# Side-chain substitutions at a nanobody interface

A lone tryptophan, set in a loop, marks a binding site otherwise rich in phenylalanines and acidic side chains. The site belongs to the target, a bacterial Regulator of ribonuclease activity B domain-containing protein, and the binder is a 125-residue nanobody (VHH). All structures and effects on binding described here come from computational prediction, not from laboratory measurement.

Target sequence: MTEPDIPREELEAMFEAIRENTEWDLDGDLLWGYFFTHSDRETLEKAAEALEADGYELVQIFEAEEDGKGLGEFFLHVERVETHSVDSLHKRNVALTEFADQLGLESYDGMDVGPVEYEEDED

Starting binder sequence: QVQLVESGGGLVQPGGSLRLSCAASGFILHFFYINWVRQPPGKGLEWVSDINKITDSTTYADSVEGRFTIIRDNDKKMVYLQMTSLKTEDTAVYYCARGPRPRNYPGGVGPLDYEGQGTQVTVSS

Folding the sequences together gives this model.
């Protein structure tokens, strides 16, 4: 089964929620985050290198914890400033799922989004 | 400089109420997921609650659902944890933190930012 875990309807709902609850500009660049999971940190480091070569920025590789104890499951978090529509994001999720499968990663976990961050001046 | 500063802890009796505050500075609060986590005596950090940065939907650990409420005030740059019906097992140092929220993350605590020493809540009869 090669269908993405994130159905198009979920993406449509996400875009609607952004329009209803934020003043973010969906027609412009936003900071898109993408997450992958695997039981081995070194394999995620290899995935990160491939993604960086394709224009993603590495944010972090971290371990999932529960009740203060590491679960042996790691996450790769990469980011990219770009513009998406529902269609382009759906295509990206398919491509990233295939990328994860090709590298033998446990999964492409999905995406997150926020405005391009800027810091307020504290003076 | 990014800071999250907790306050409002104290000593309360079982069944009591308390509101914790988290003052945020150096970043735009609603651009990030904000969590409350806690560390009971002699135990590791455990997740308590978070608030969705897009929808303001809230989620809670089973142990606190129905008793605790997370509230975000973007204008004041504050996050609160309103606690009621407190139990002795709620005794812990409480921290507010921001960090990534993967879609299928099971809850729990990852590499989160938090500042200072947290705020102590002690529930004792």
């Amino acid at each position: 089964m090669t269908e993405p875990d994130i159905p198009r309807e979920e993406l449509e709902a996400m875009f609607e929620a952004i329009r209803e609850n934020t003043e973010w500009d969906l027609d412009g660049d936003l900071l898109w985050g993408y997450f992958f999971t695997h039981s081995d940190r070194e394999t995620l480091e290899k995935a990160a290198e491939a993604l960086e070569a394709d224009g993603y920025e590495l944010v972090q590789i971290f371990e999932a914890e529960e009740d203060g104890k590491g679960l042996g499951e790691f996450f790769l978090h990469v980011e990219r400033v770009e513009t998406h529509s529902v269609d382009s994001l759906h295509k990206r999720n398919v491509a990233l799922t295939e990328f994860a499968d090709q590298l033998g990663l446990e999964s492409y976990d999905g995406m997150d989004v926020g405005p391009v961050e800027y810091e307020e001046d504290e003076d | 400089q990014v800071q999250l500063v907790e306050s409002g802890g104290g000593l309360v009796q079982p069944g009591g109420s308390l509101r914790l505050s988290c003052a945020a500075s150096g970043f735009i609060l609603h651009f990030f997921y904000i969590n409350w986590v806690r560390q009971p005596p002699g135990k590791g950090l455990e997740w308590v609650s978070d608030i969705n940065k897009i929808t303001d939907s809230t989620t809670y650990a089973d142990s606190v659902e129905g008793r605790f409420t997370i509230i975000r005030d973007n204008d004041k740059k504050m996050v609160y944890l309103q606690m009621t019906s407190l139990k002795t097992e709620d005794t812990a140092v409480y921290y507010c933190a921001r960090g990534p929220r993967p879609r299928n993350y099971p809850g729990g605590v990852g590499p989160l930012d938090y500042e200072g020493q947290g705020t102590q809540v002690t529930v004792s009869s």

Residues are numbered sequentially along each chain, not by an antibody scheme. Each step modifies the template, meaning the best design so far, and is compared with it.

## Step 1: Ile28Thr/Gly108Val

When introduced into the starting binder, Ile28Thr/Gly108Val improves predicted binding. The glycine only grazes target Glu65, whereas valine packs against both Ala64 and Glu65. Binder position 28 makes no steady contact before or after, and binder Tyr105 loses its hydrogen bond to the Glu65 backbone. The added packing may explain the gain, but neither substitution is tested alone. Both are carried forward.

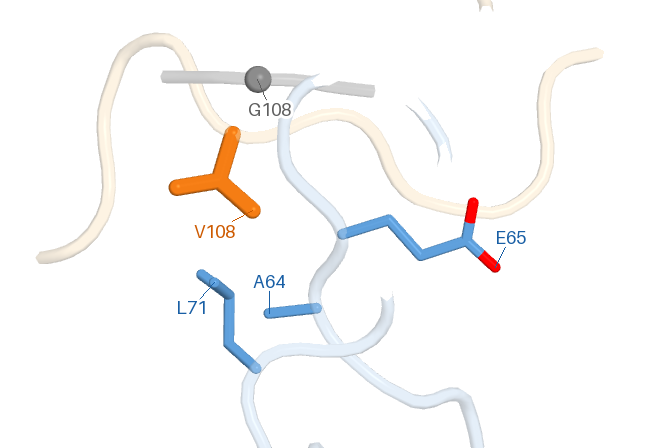
Gly108Val, with the old residue in gray, the new one in orange, and target Ala64, Glu65 and Leu71 in blue. The close-ups each come from a single predicted structure, whose polar contacts are dashed; the text goes by what most predictions agree on, which may be fewer bonds.

## Step 2: Val109Arg

Once Val109Arg is introduced, the nanobody is predicted to become a far weaker binder. The valine forms a backbone-to-backbone hydrogen bond with target Glu65, while the variant cannot be placed reliably on the target. Although arginine seems suited to an acidic neighbor, its bulk may disturb this close approach of main chains. The template stands.

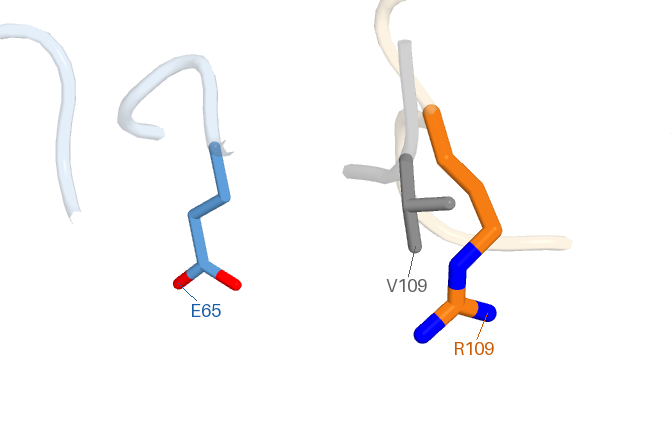
Val109Arg beside target Glu65.

## Step 3: Phe31Arg/Arg103Ile

With Phe31Arg/Arg103Ile, computed affinity worsens sharply. In the template, Phe31 rests on target Pro115 and Glu117, while Arg103 packs against target Ile6, forms a salt bridge with Glu10 and bonds through its backbone to Asp109. The variant has no dependable pose and is set aside. Losing either the aromatic packing or the charge pair could be responsible.

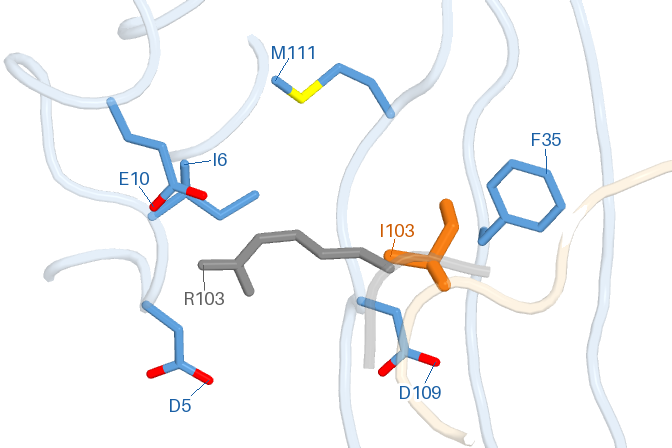
Arg103Ile with target residues including Ile6, Glu10 and Asp109.

## Step 4: Thr55Leu/Val109Ile

The binder bearing Thr55Leu/Val109Ile falls far below the template in predicted binding. Binder Thr55 only brushes target Ala17 and Asn21, and Val109 makes the backbone bond to target Glu65. Both replacements add bulk, but the variant's pose is too uncertain to show whether either causes crowding. Neither is kept.

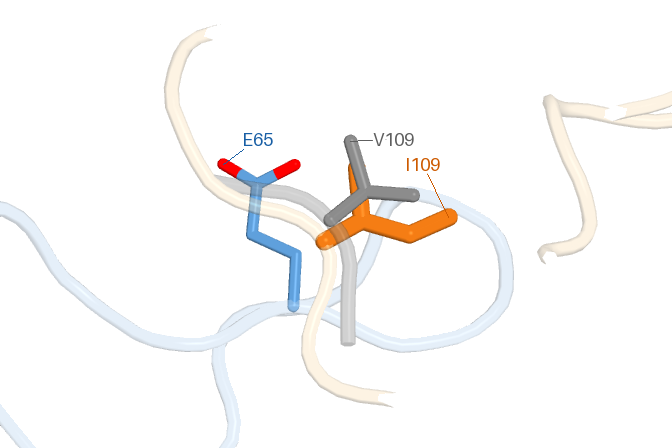
Val109Ile beside target Glu65.

## Step 5: Pro102Val

When introduced into the template, Pro102Val severely impairs predicted binding. The proline lies against target Phe35, Phe62 and Phe75, and no convincing complex emerges with valine. Since valine is also nonpolar, the ring's shape or its restraint on the backbone probably matters more than hydrophobicity alone. Proline stays.

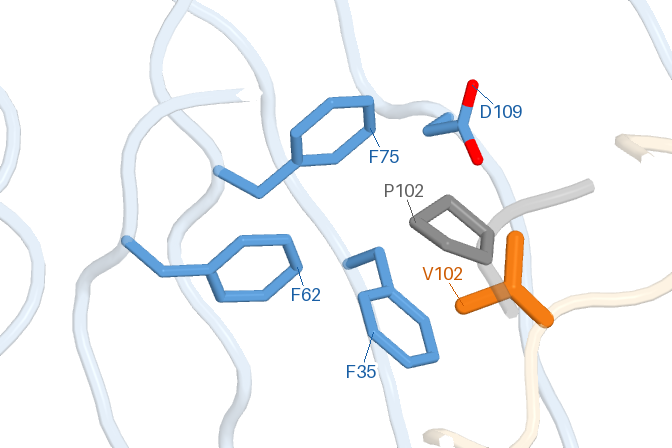
Pro102Val laid onto the template's pose, with target Phe35, Phe62 and Phe75.

## Step 6: Arg103His/Gly110Asp

Once Arg103His/Gly110Asp is introduced, modelled binding becomes much weaker. The variant lacks a reliable pose and is dropped. Histidine, shorter than arginine and mostly neutral, is unlikely to preserve the salt bridge to target Glu10. Aspartate, meanwhile, brings a negative charge to where glycine skims target Phe62 and Glu63. Either change could account for the loss.

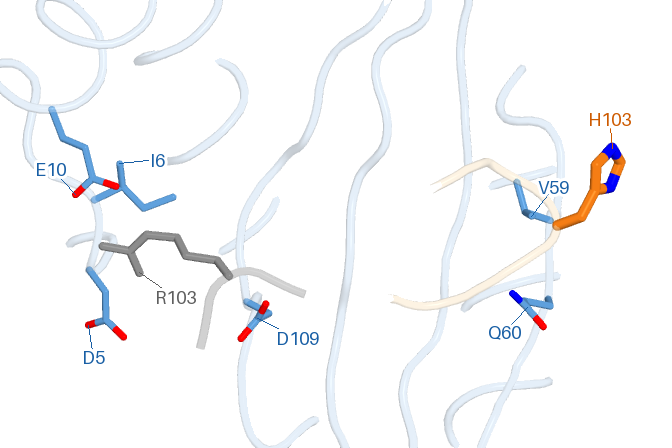
Arg103His laid onto the template's pose, near target Ile6, Glu10 and Asp109.

## Step 7: Pro111Gly

With Pro111Gly, predicted affinity improves greatly. The proline's packing against target Phe62 gives way to a hydrogen bond from the glycine backbone to target Gln60, and binder Val109 gains packing against Glu65. Glycine has the amide hydrogen and conformational freedom that proline lacks, which plausibly lets the loop settle more favorably. This variant becomes the template.

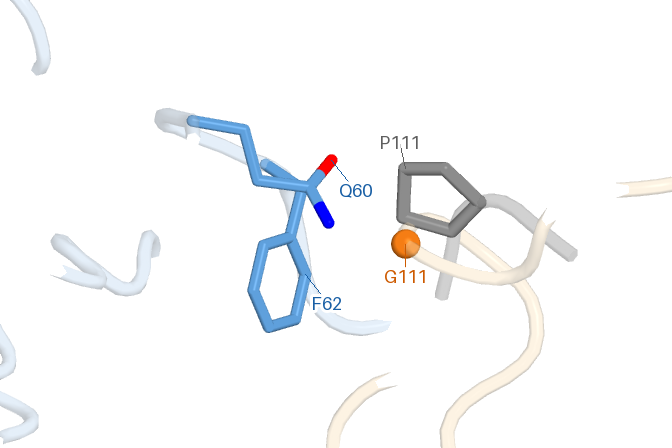
Pro111Gly with target Gln60 and Phe62.

## Step 8: Phe32Tyr/Ile34Met

The binder bearing Phe32Tyr/Ile34Met outperforms the template in predicted binding. Phenylalanine scarcely reaches target Glu117, whereas tyrosine, with its added hydroxyl, hydrogen-bonds to it. Neither residue at binder position 34 contacts the target steadily. The new bond is a plausible explanation, although an indirect contribution from methionine cannot be excluded. Both substitutions join the template.

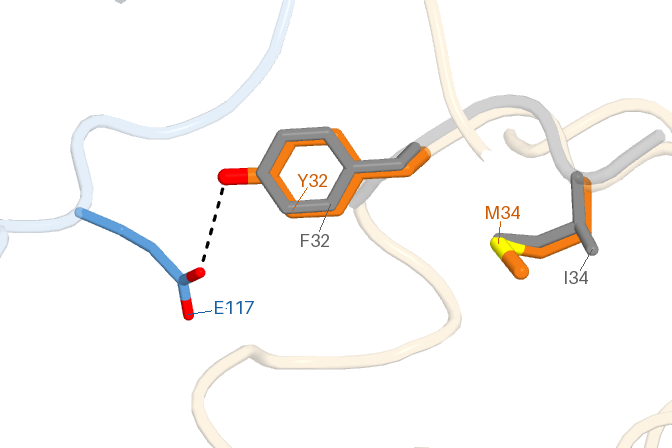
Phe32Tyr/Ile34Met with target Glu117.

## Step 9: Thr28Ile/Tyr105Arg

When introduced together, Thr28Ile and Tyr105Arg impair predicted binding. In the current template, Thr28 bonds to target Glu117 through both backbone and side chain; isoleucine keeps the backbone bond but trades the other for packing. At binder position 105, arginine still contacts target Phe75 but loses tyrosine's packing against Ala64 and its bond to the Glu65 backbone, which the template has regained. Binder Val108 picks up contact with Ala64, apparently too little to compensate, and the pair is discarded.

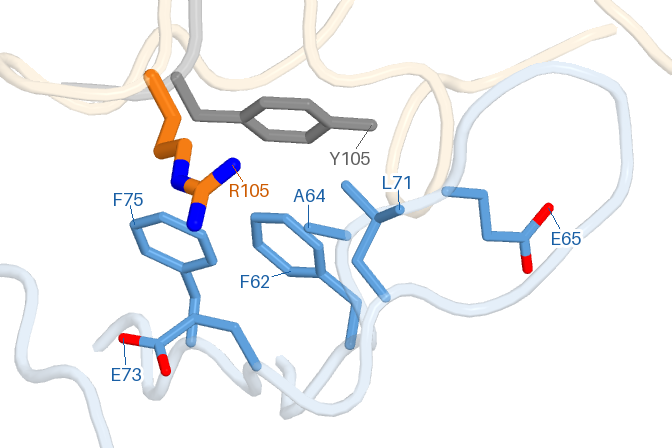
Tyr105Arg with target residues including Ala64, Glu65 and Phe75.

## Step 10: Phe27Tyr/Pro102Gly

Once Phe27Tyr/Pro102Gly is introduced, the nanobody is expected to bind far more weakly. Binder Phe27 has only marginal contact with target Glu117, whereas Pro102 sits against target Phe35 and Phe75. The variant yields no trustworthy pose and is not retained. Loss of the proline ring would agree with step 5, though the tyrosine may also contribute.

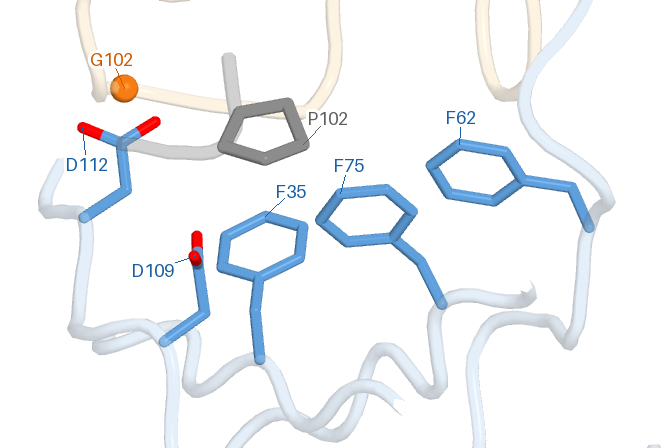
Pro102Gly laid onto the template's pose, with target Phe35, Phe62 and Phe75.

## Step 11: Thr28Val/Gly111Ile

With Thr28Val/Gly111Ile, computed affinity drops steeply. Valine lacks threonine's hydroxyl and retains only the backbone bond to target Glu117. Isoleucine packs against target Phe35 and Phe62 but loses the bond to Gln60. Elsewhere, binder Pro100 exchanges target Phe62 for His77, Tyr105 loses its bond to target Glu65, and Val109 no longer packs there. These changes suggest that bulk at position 111 displaces the loop, although its effect is not isolated. The template is unchanged.

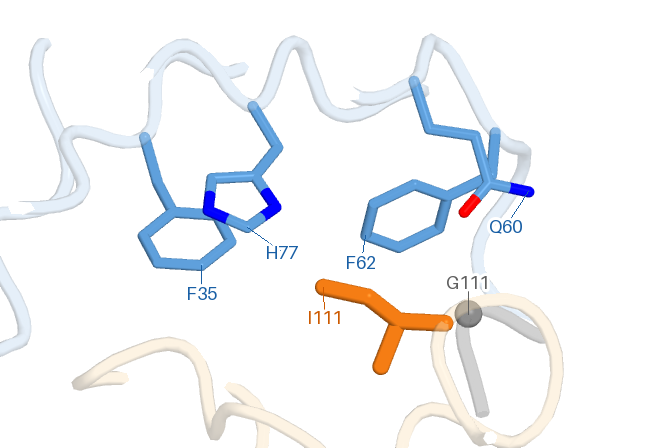
Gly111Ile with target Phe35, Gln60, Phe62 and His77.

## Step 12: Tyr33Asp/Lys53Phe

The binder bearing Tyr33Asp/Lys53Phe is predicted to underperform the template by a wide margin. Binder Lys53 lies against target Trp24, forms a salt bridge with Asp112 and bonds to the Val113 backbone. Phenylalanine can make neither polar interaction, and aspartate may be repelled where binder Tyr33 grazes Asp112. With no reliable pose, both explanations remain inferences. The pair is rejected.

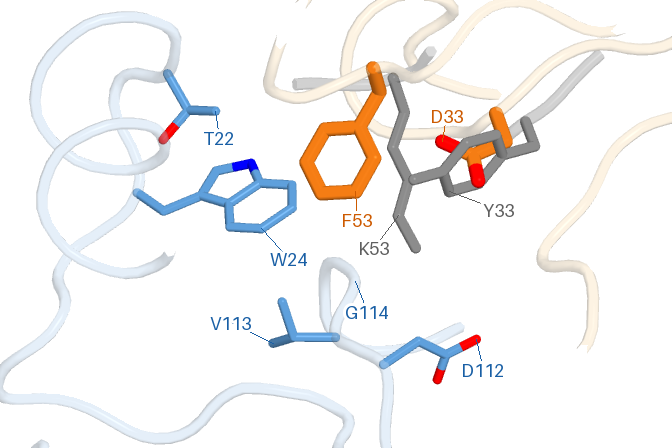
Tyr33Asp/Lys53Phe near target Trp24, Asp112 and Val113.

## Step 13: Gly110Ser

When introduced into the template, Gly110Ser impairs modelled binding. Glycine lightly touches target Phe62, Glu63 and Glu65, while serine bonds to the Glu63 backbone and packs against Glu65. Binder Tyr105, however, loses its bond to the Glu65 backbone. That loss, or reduced backbone freedom, may outweigh the new contacts. Glycine is retained.

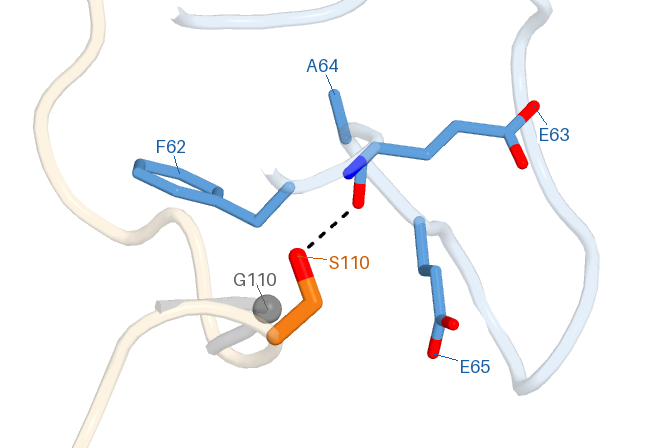
Gly110Ser with target Phe62, Glu63, Ala64 and Glu65.

## Step 14: Ile54Phe/Arg103Tyr

Once Ile54Phe/Arg103Tyr is introduced, predicted binding becomes far weaker. Binder Ile54 nestles against target Ala17, Ile18 and Trp24, where phenylalanine may be too large, and tyrosine cannot replace arginine's charge opposite target Glu10. The variant cannot be positioned with confidence, and the two effects cannot be separated. Neither substitution is adopted.

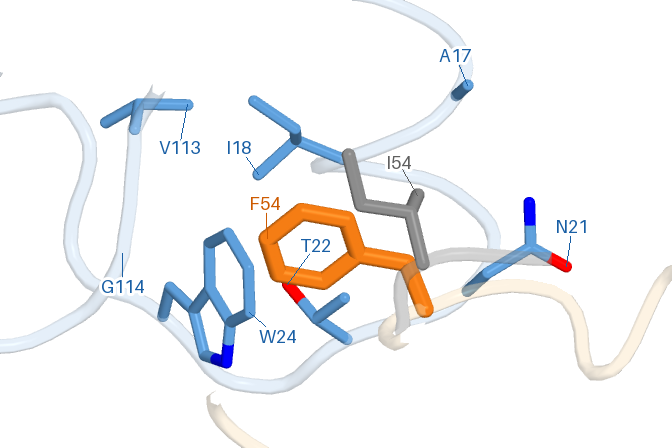
Ile54Phe laid onto the template's pose, near target Ala17, Ile18 and Trp24.

## Step 15: Lys53Ile

With Lys53Ile, predicted affinity worsens greatly. Isoleucine makes no steady contact, forfeiting lysine's interactions with target Trp24, Asp112 and Val113, and the pose shifts. Binder Phe31 leaves target Pro115 and Glu117, and Tyr32 loses its bond to Glu117. Binder His30, Tyr32 and Tyr105 gain packing against target Pro115, Asp112 and Glu73, respectively. Lysine thus appears to help orient the whole nanobody, and it stays.

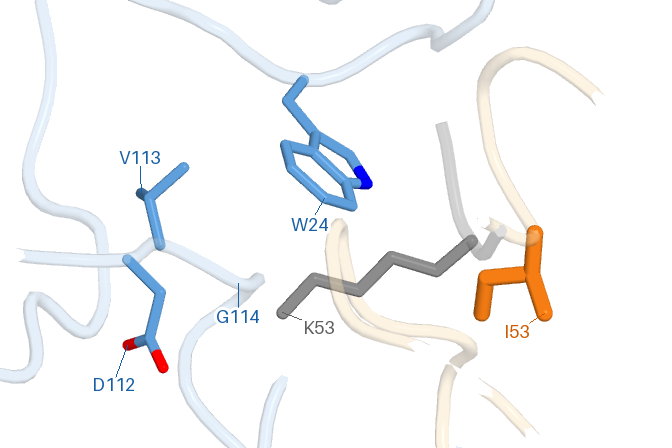
Lys53Ile with target Trp24, Asp112, Val113 and Gly114.

## Step 16: Lys53Trp/Pro100Gly

The binder bearing Lys53Trp/Pro100Gly falls far short of the template in computed binding. Tryptophan removes the charge that pairs with target Asp112, while glycine removes a ring that rests on target Phe35 and Phe62. No credible pose results, and either loss might suffice. The pair is not carried forward.

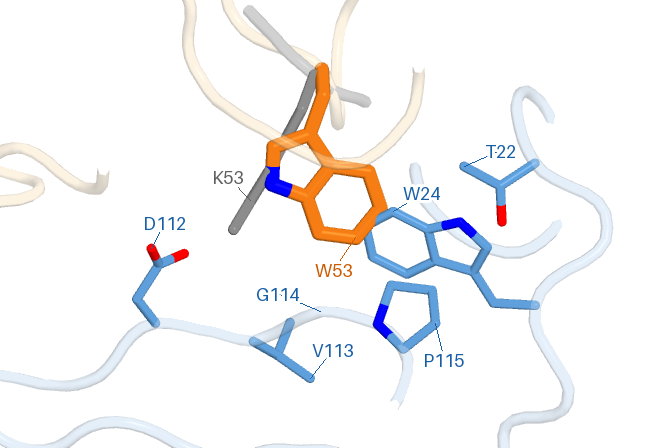
Lys53Trp laid onto the template's pose, near target Trp24, Asp112 and Val113.

## Ile28Thr/Phe32Tyr/Ile34Met/Gly108Val/Pro111Gly

The best design overall is the template established in step 8, which combines the substitutions of steps 1, 7 and 8. It is predicted to bind far better than the starting binder, and its interface is modelled with confidence.

Final binder sequence: QVQLVESGGGLVQPGGSLRLSCAASGFTLHFYYMNWVRQPPGKGLEWVSDINKITDSTTYADSVEGRFTIIRDNDKKMVYLQMTSLKTEDTAVYYCARGPRPRNYPGVVGGLDYEGQGTQVTVSS

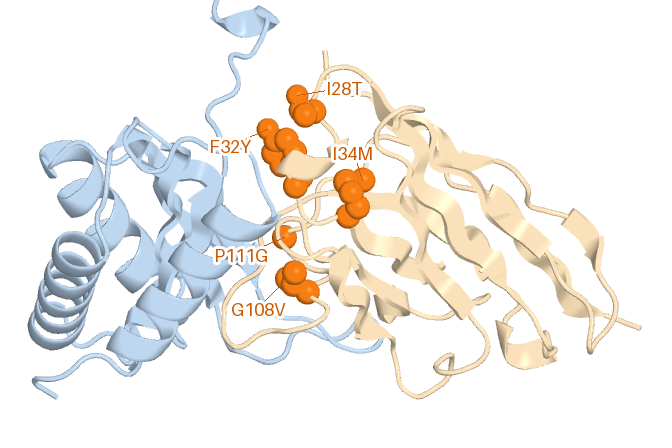
The whole final complex, with the target in pale blue, the binder in pale orange and the side chains that differ from the start as orange spheres.

## What the target asks of a binder

The predictions favor precisely placed positive charges: binder Lys53 against target Asp112 and Trp24, and binder Arg103 against target Glu10. The evidence is firmer for lysine, since arginine is only ever replaced alongside another residue. They also favor compact nonpolar side chains, with binder Pro100 and Pro102 on the target's phenylalanines, Ile54 beside its tryptophan, and Val108 and Val109 against target Phe62 and Glu65, respectively.

Hydrogen bonds complete the preferred interface. Binder Thr28 and Tyr32 offer hydroxyls to target Glu117, where binder Phe31 also packs. Binder Asn104 engages target Asp109, and Tyr105 reaches the target's Glu65 backbone. Glycine is favored at binder positions 110 and 111, the latter bonding to target Gln60.

The predictions argue against hydrophobic replacements for Lys53, removal of the Pro102 ring, and larger side chains at binder positions 109 to 111. Neither an extra positive charge near an acidic residue nor an extra local contact ensures better modelled binding; the favored substitutions add interactions while leaving the salt bridges and most of the surrounding packing intact.